Student: The site on this bacterial target, probable cold shock protein A, mixes aromatic rings with charged side chains. How can an antibody Fv cover the greasy parts while satisfying charges that would otherwise face water?

The target sequence is: MTSGTVKWFDSKKGFGFIASDGGGPDVFVDYTEVQGAGFRSLREGQRVEFEVRRAKAGPEARGVRLLLG

The starting Fv is: VH: EVQLVQSGAEVKKPGASVKVSCKASGYTDTWDWVHWVRQAPGQGLEWIGGIIPELGYAKYRQKFQGRVTMTADTSTSTVYMELSSLRSEDTAVYYCARFDADDDSDPFYRYNDVWGQGTLVTVSS VL: DVQVTQSPSSLSASVGDRVTITCRSSQSVNPWLSIYSLSWYLHKPGKAPQLLIYEASNRASGVPDRFSGSGSGTDFTLTISSLQPEDFATYYCMQALRKLLTFGQGTKVEIK

In silico complex, binder last:
């Protein structure tokens, strides 16, 4: 499990990137990996927890959850 | 203005593979999807899948999963679709297309999409 | 998986006729987030599809006023108020849910 901050997310295209707390390359996120009921979307600045899977083009997020205060 | 220019017609035997190219002339957002759509004779338009060229990230309709591979070469502004294990029912015109993302912050923006000219792939014995 | 069904599959009409084509989606989506898109295309043999209507009701650039779209939820309509000779073609609706695209089976509009 890794924590990070949503760098940007295009709700219409259905993907974006997360900046990991530990540094390293930004992590790609597909909306299908965003957990929860209802509309699966993210916003810049949201705090998230996720797992990282390595893929050909770089790291990809899995099981993305919002970190609520 | 963007144009999508596709490779020429192909004739293939059953069991072979075909790789169709789609080159953008002009600026394109390589962070946006490029889609592939086909039309077999007497049939409607059928979405095959799409790719984000900058990432090489592709998604395919389940029907084609395992037979189709989409790739991109951003240095040449070209995307590719390869379909393997060809059958006679794969005979079709194959199109690449970009569908403009809507920008709600620009009240003068007009939604516009771009299609390639089509590539006929014929699969015959 | 979303399914999109058009009606009718074909029709015969004369120049000047009003033509109505319907499109029904198997799944309604949340409309206030702009992730749902329904578009109408015109397609003629030997040419790429041409966008007519985007986001259910907006005419694409250069599309004549005789083309209009309406609908919401699961039911959508393309109307051609006065058919012209260049309008004999096959028409498709396409639903986009983000990266997933689904075409209707098409409606062929033929000269009577």
């Amino acid at each position: 499990m890794t924590s990070g901050t949503v760098k940007w997310f295009d709700s219409k295209k259905g993907f974006g990137f997360i900046a990991s707390d530990g540094g390293g390359p930004d992590v790609f996120v597909d909306y299908t990996e965003v957990q929860g009921a209802g509309f699966r979307s993210l916003r810049e600045g949201q705090r998230v927890e996720f797992e990282v899977r390595r893929a050909k083009a770089g790291p990809e997020a899995r099981g993305v959850r919002l970190l609520l205060g | 203005e963007v144009q999508l220019v596709q490779s020429g017609a192909e004739v293939k035997k059953p069991g072979a593979s075909v790789k169709v190219s789609c080159k953008a002339s002009g600026y394109t957002d390589t962070w946006d999807w490029v889609h592939w759509v086909r039309q077999a004779p007497g049939q409607g338009l059928e979405w095959i899948g799409g790719i984000i060229p900058e990432l090489g990230y592709a998604k395919y309709r389940q029907k084609f999963q395992g037979r189709v591979t989409m790739t991109a070469d951003t240095s040449t502004s070209t995307v590719y679709m390869e379909l393997s294990s060809l059958r006679s029912e794969d005979t079709a015109v194959y199109y690449c297309a970009r569908f403009d993302a809507d920008d709600d912050s620009d009240p003068f923006y007009r939604y516009n999409d771009v299609w390639g000219q089509g590539t006929l792939v014929t699969v015959s014995s | 998986d979303v399914q999109v069904t058009q009606s009718p599959s074909s029709l015969s009409a004369s120049v000047g006729d009003r033509v109505t084509i319907t499109c029904r989606s198997s799944q309604s989506v949340n409309p206030w987030l702009s992730i749902y898109s329904l578009s109408w295309y015109l397609h003629k043999p030997g040419k790429a599809p041409q966008l007519l209507i985007y986001e259910a009701s907006n005419r694409a650039s250069g599309v004549p006023d005789r083309f209009s779209g309406s609908g919401s939820g699961t039911d959508f309509t393309l109307t051609i108020s006065s058919l012209q000779p260049e309008d004999f073609a096959t028409y498709y609706c396409m639903q986009a849910l983000r990266k997933l695209l689904t075409f209707g089976q098409g409606t062929k509009v033929e000269i009577k």

Tutor: Every structure and binding effect here is computed by a predictive model, not measured. HC and LC mark the binder's heavy and light chains, and residues without either label are the target's. Numbering is sequential along each chain, rather than by an antibody scheme.

Student: The first round is HC Tyr57Phe. Is its effect on affinity positive, negative, or null?

Tutor: Essentially null, as predicted. The starting design has no reliable placement on the target, so there are no old contacts to compare. Without its hydroxyl, this CDR-H2 ring lies against the target's Phe17, Phe28 and Ala57, but the start remains the current lead.

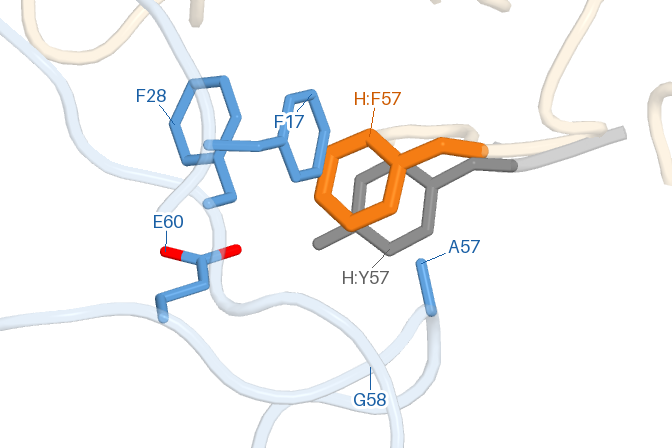
HC Tyr57Phe near target Phe17, Phe28 and Ala57, with the old binder laid onto the new pose, the old side chain gray, the new orange and target residues blue. In every panel, a dashed line is a polar contact in that particular model; the discussion ignores those that don't recur across predictions.

Student: Does LC Arg98Thr enhance binding?

Tutor: No, predicted binding is about the same. A long cation in CDR-L3 becomes small and neutral, and neither version settles convincingly on the target.

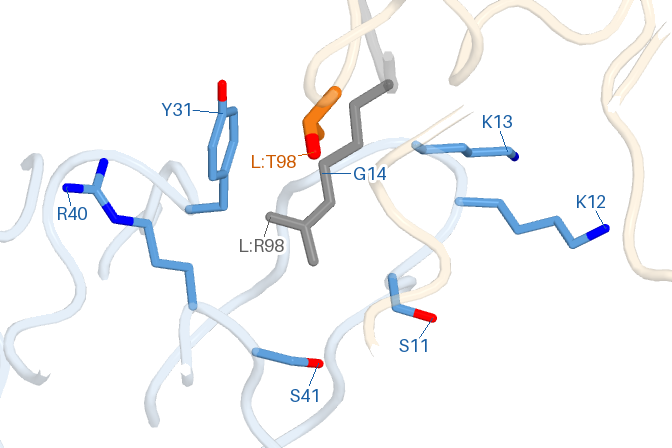
LC Arg98Thr with target Ser11, Tyr31 and Arg40.

Student: Would you label LC Leu33Phe a gain, a loss, or neutral?

Tutor: Neutral, in the model. The new CDR-L1 ring meets the target's Phe39, but that contact brings no clear advantage, so leucine stays.

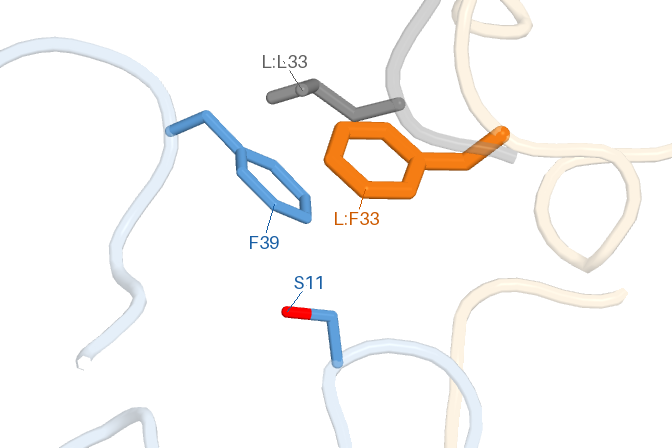
LC Leu33Phe with target Ser11 and Phe39.

Student: What is the effect of HC Trp31Tyr with HC Ala101Ser?

Tutor: Positive for predicted affinity, and this becomes the current lead. There is now a credible pose. HC Tyr31, in CDR-H1, rests on Phe15 and Phe17 while its backbone hydrogen-bonds to Lys13, and HC Ser101, in CDR-H3, just grazes Lys13. Ring packing may help, but neither edit can be credited alone.

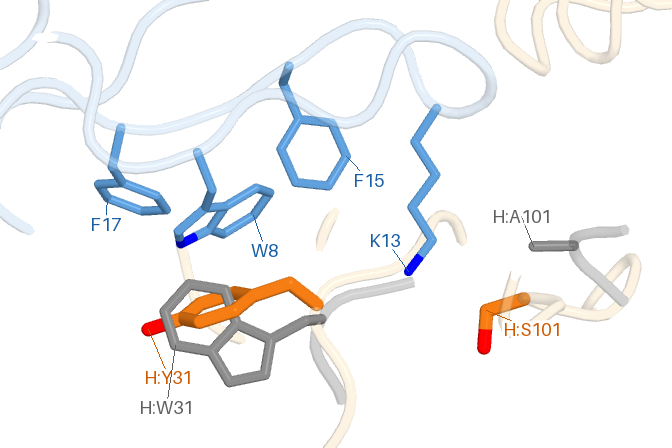
HC Trp31Tyr and HC Ala101Ser with target Lys13, Phe15 and Phe17.

Student: Does HC Asp113Glu with LC Arg98Asn enhance binding?

Tutor: No, it reduces predicted binding. In the current lead, LC Arg98 hydrogen-bonds to the backbones of Ser11 and Arg40 and lies against Lys13, Gly14, Tyr31 and Phe39. The shorter asparagine reaches only Tyr31, through packing and a backbone hydrogen bond, although LC Lys99 picks up Lys12 and Lys13. HC position 113, in CDR-H3, has no lasting contact either way, so I suspect the lost arginine.

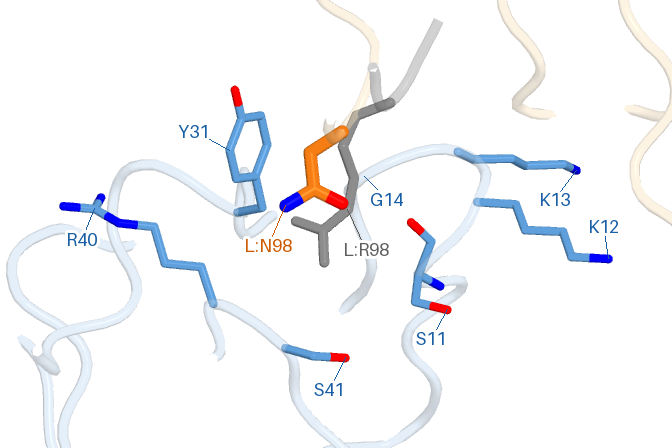
LC Arg98Asn with target Ser11, Lys13, Tyr31 and Arg40.

Student: Is HC Asp32Gln with LC Arg98Asp a gain, a loss, or neutral?

Tutor: A large predicted loss, leaving no dependable pose. HC Asp32, in CDR-H1, normally sits against Lys13. Removing its charge while putting a carboxylate where arginine donates hydrogen bonds to the target backbone could hurt at both places.

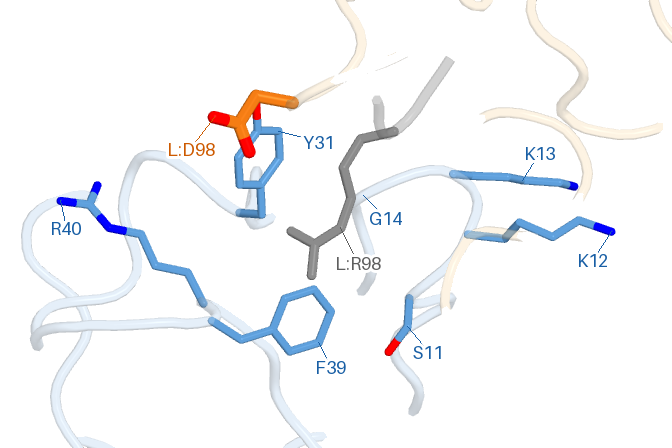
LC Arg98Asp laid onto the earlier pose, with target Ser11, Phe39 and Arg40.

Student: Is HC Trp33Asp alone positive, negative, or null?

Tutor: Strongly negative in the prediction. This CDR-H1 tryptophan hydrogen-bonds to the Lys13 backbone and covers Phe15. Aspartate offers neither a ring nor a side-chain donor, which may be why the model can no longer place the binder reliably.

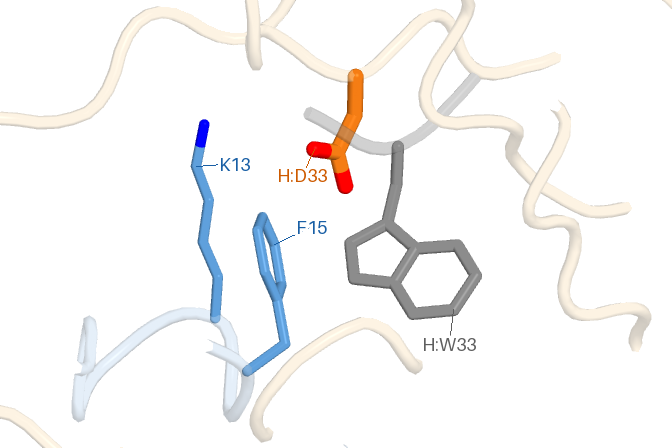
HC Trp33Asp with target Lys13 and Phe15.

Student: Do HC Tyr31Trp, HC Tyr57Ile and HC Asp113Ala together enhance binding?

Tutor: Yes, predicted binding improves, and all three enter the current lead. The restored HC Trp31 packs against Trp8 instead of Phe15 and Phe17, keeping its backbone bond to Lys13. HC Ile57 retains the tyrosine's contact with Phe28 but gives up its packing and hydrogen bond with Asp30. HC Ala113 makes no steady contact.

Elsewhere, salt bridges form from HC Asp29 to Lys13 and HC Lys59 to Glu60, and LC Lys99 leans on Asp30. HC Leu55 leaves Ala57, and HC Asp102 loses its bridge to Lys12. The credit belongs to the combination.

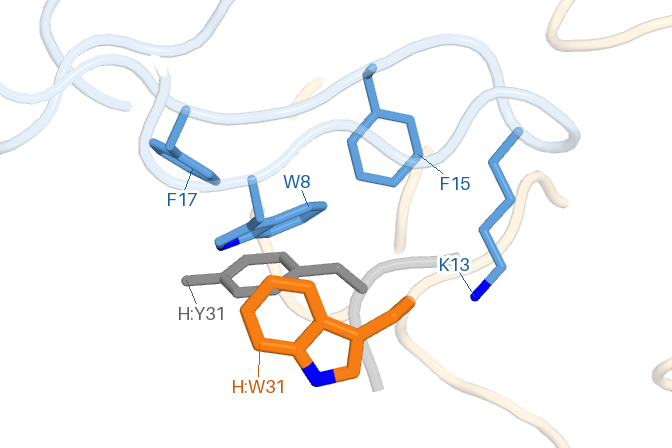
HC Tyr31Trp with target Trp8, Lys13, Phe15 and Phe17.

Student: How would you label HC Trp31Arg with LC Arg98Gly and LC Lys99Tyr?

Tutor: A loss of modelled binding. HC Arg31 keeps the backbone bond but abandons Trp8, and LC Gly98 merely brushes the region arginine grips. Next door in CDR-L3, LC Tyr99 touches Asp30 and Thr32 but cannot replace lysine's salt bridge to Asp30. New bridges from HC Lys59 to Asp30 and HC Asp104 to Lys12 apparently don't compensate.

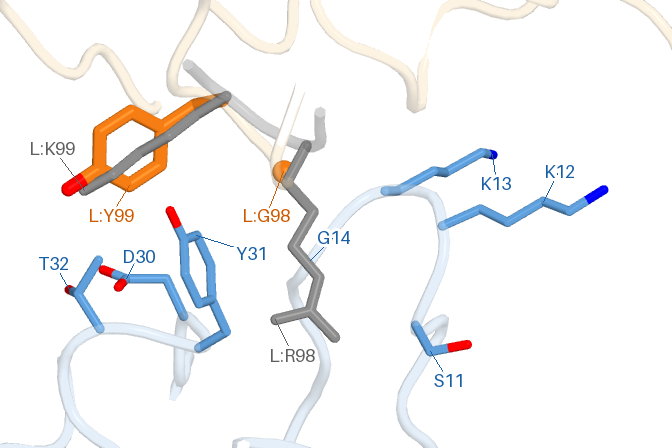
LC Arg98Gly and LC Lys99Tyr with target Lys13, Asp30, Tyr31 and Thr32.

Student: What effect do HC Trp33Phe, HC Leu55Glu and LC Val29Leu have together?

Tutor: A strongly negative one on computed affinity, and the pose becomes uncertain. All three alter aromatic contacts: HC Trp33 with Phe15, HC Leu55 in CDR-H2 with Phe17 and Phe28, and LC Val29 in CDR-L1 with Phe39. Burying glutamate against rings is probably costly, though its share can't be separated.

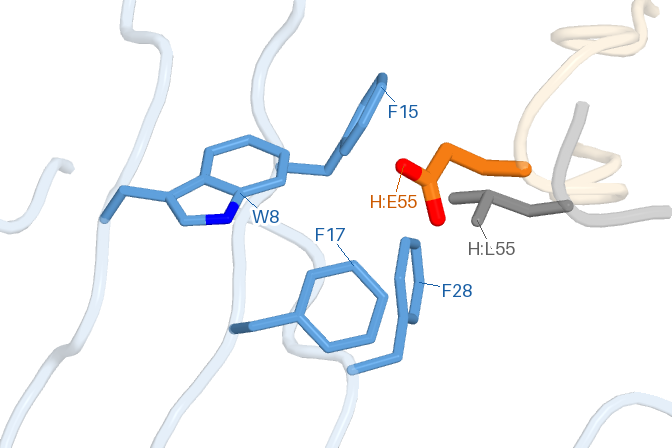
HC Leu55Glu laid onto the earlier pose, with target Phe17 and Phe28.

Student: Does HC Trp31Arg with just LC Lys99Tyr enhance binding?

Tutor: No, it sharply reduces predicted binding. Trp8 packing and the LC Lys99 salt bridge vanish again, although the tyrosine hydrogen-bonds to Asp30. HC Ile52 also leaves Phe28, and HC Lys59 switches from Glu60 to Asp30. The version that also has LC Arg98Gly suffers less, so that arginine's value seems to depend on context.

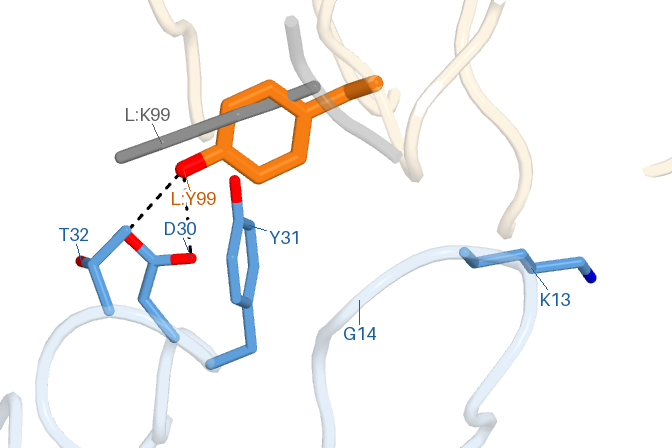
LC Lys99Tyr with target Asp30 and Tyr31.

Student: Gain, loss, or neutral for HC Leu55Phe with LC Arg98Asn?

Tutor: A large computed loss, with a shifted pose. HC Phe55 meets Phe15 and Phe17, where leucine meets Phe17 and Phe28. LC Asn98 trades the arginine's network for a backbone bond to Tyr31 and contact with Thr32. LC Leu33 comes off Phe39, and LC Lys99 off Tyr31. Either edit could drive the shift.

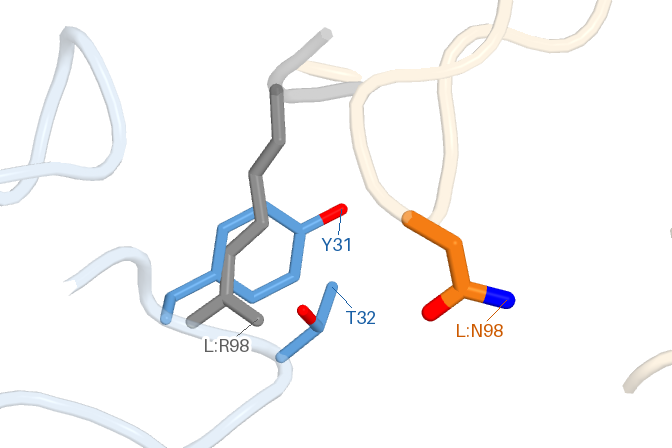
LC Arg98Asn with target Tyr31 and Thr32, the old binder laid onto the new pose.

Student: Is HC Ile57Tyr with LC Arg98Asn positive, negative, or null?

Tutor: Very negative, by prediction. The edits replace isoleucine on Phe28 and arginine between Ser11 and Arg40, and no trustworthy pose remains. An earlier lead accommodates HC Tyr57, which points toward the asparagine without proving it responsible.

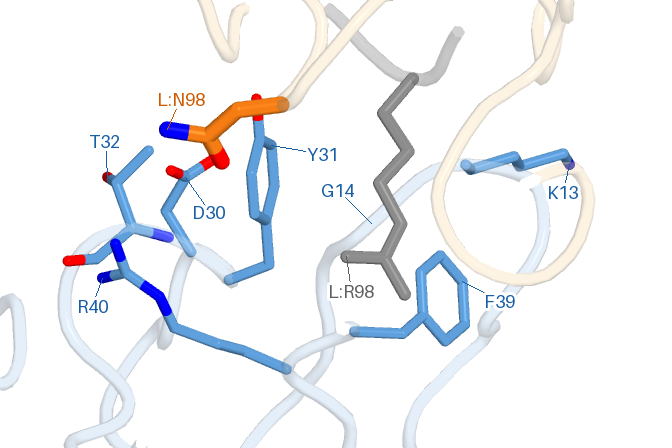
LC Arg98Asn laid onto the earlier pose, with target Tyr31, Phe39 and Arg40.

Student: Does LC Ala96Lys enhance binding?

Tutor: Yes, it enhances predicted binding and joins the current lead. Neither residue at this CDR-L3 position touches the target consistently, and LC Lys99 loses its packing with Asp30 and Tyr31 while keeping its salt bridge. The contacts don't explain the gain.

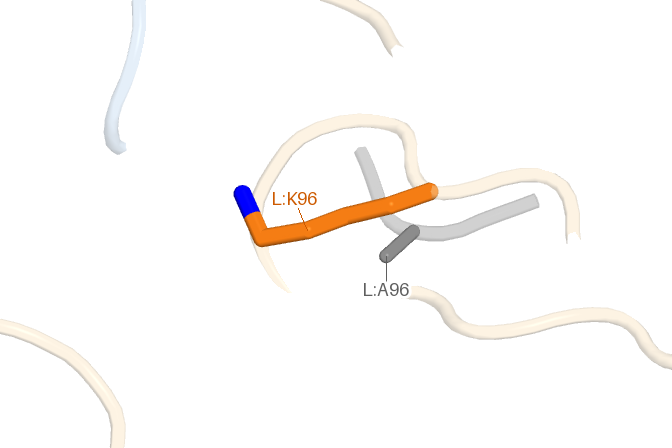
LC Ala96Lys, with no target residue close enough to draw.

Student: How would you label HC Trp33Phe by itself?

Tutor: A large loss in expected binding. Phenylalanine still covers Phe15, but the hydrogen bond to the Lys13 backbone is gone. The drop comes even though HC Lys59 no longer sits near the like-charged Arg53, suggesting that the indole's NH, and perhaps its size, matters.

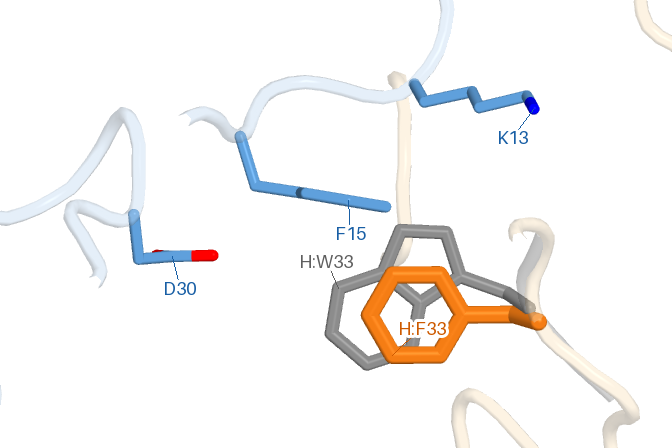
HC Trp33Phe with target Lys13, Phe15 and Asp30.

Student: Which way does HC Ile52Thr move affinity?

Tutor: Steeply down, the model predicts, with no secure placement. This CDR-H2 isoleucine spans Phe15 and Phe28, and a smaller, more polar threonine probably covers those rings poorly.

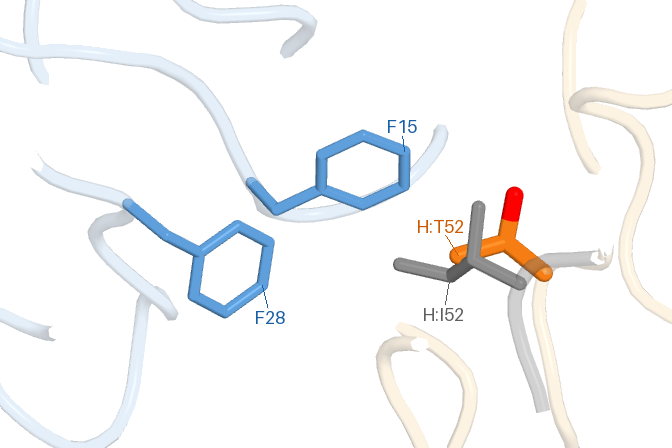
HC Ile52Thr laid onto the earlier pose, with target Phe15 and Phe28.

Student: Does LC Lys99Gln enhance binding?

Tutor: No, predicted binding falls greatly. The salt bridge to Asp30 gives way to glancing contacts with Lys13, Asp30 and Tyr31. HC Trp31 gains Phe17 but loses its bond to Lys13, and HC Lys59 parts from Glu60 and Arg53. As with tyrosine here, the missing positive charge is a likely cause.

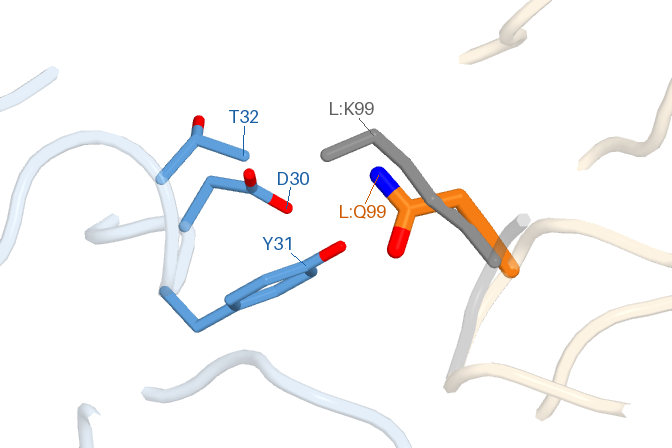
LC Lys99Gln with target Asp30, Tyr31 and Thr32.

Student: Which design ranks best overall?

Tutor: The current lead, whose predicted binding is far better than the start's, with a confidently modelled interface. It carries HC Tyr57Ile, HC Ala101Ser, HC Asp113Ala and LC Ala96Lys.

Its sequence is: VH: EVQLVQSGAEVKKPGASVKVSCKASGYTDTWDWVHWVRQAPGQGLEWIGGIIPELGIAKYRQKFQGRVTMTADTSTSTVYMELSSLRSEDTAVYYCARFDSDDDSDPFYRYNAVWGQGTLVTVSS VL: DVQVTQSPSSLSASVGDRVTITCRSSQSVNPWLSIYSLSWYLHKPGKAPQLLIYEASNRASGVPDRFSGSGSGTDFTLTISSLQPEDFATYYCMQKLRKLLTFGQGTKVEIK

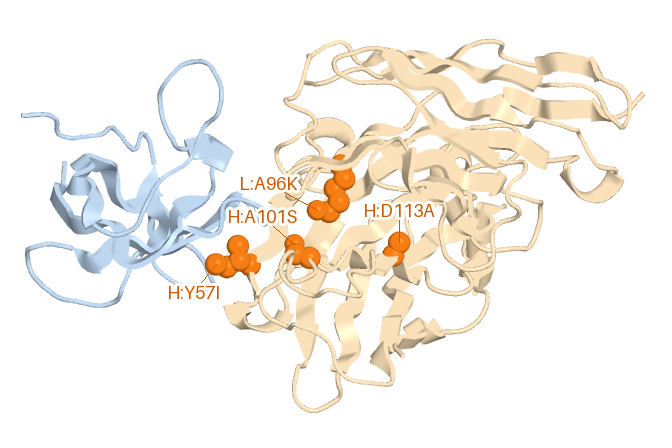
The whole final complex, with the target pale blue, the binder pale orange and side chains that differ from the start as orange spheres.

Student: So what does this target want from a binder?

Tutor: The predictions favor aliphatic side chains at HC 52, 55 and 57 over the patch of Phe15, Phe17 and Phe28. They favor tryptophan at HC 31 against Trp8, and especially at HC 33, where it both packs and hydrogen-bonds. Around that core, HC Asp29 and HC Asp104 pair with Lys13 and Lys12, and HC Lys59 with Glu60, though none is varied directly. In CDR-L3, the preference is for LC Lys99 facing Asp30, usually LC Arg98 reaching the backbones of Ser11 and Arg40, and LC Lys96 for unclear reasons.

They argue against putting small polar or charged side chains on the aromatic patch, removing the indole at HC 33, or neutralizing LC 99.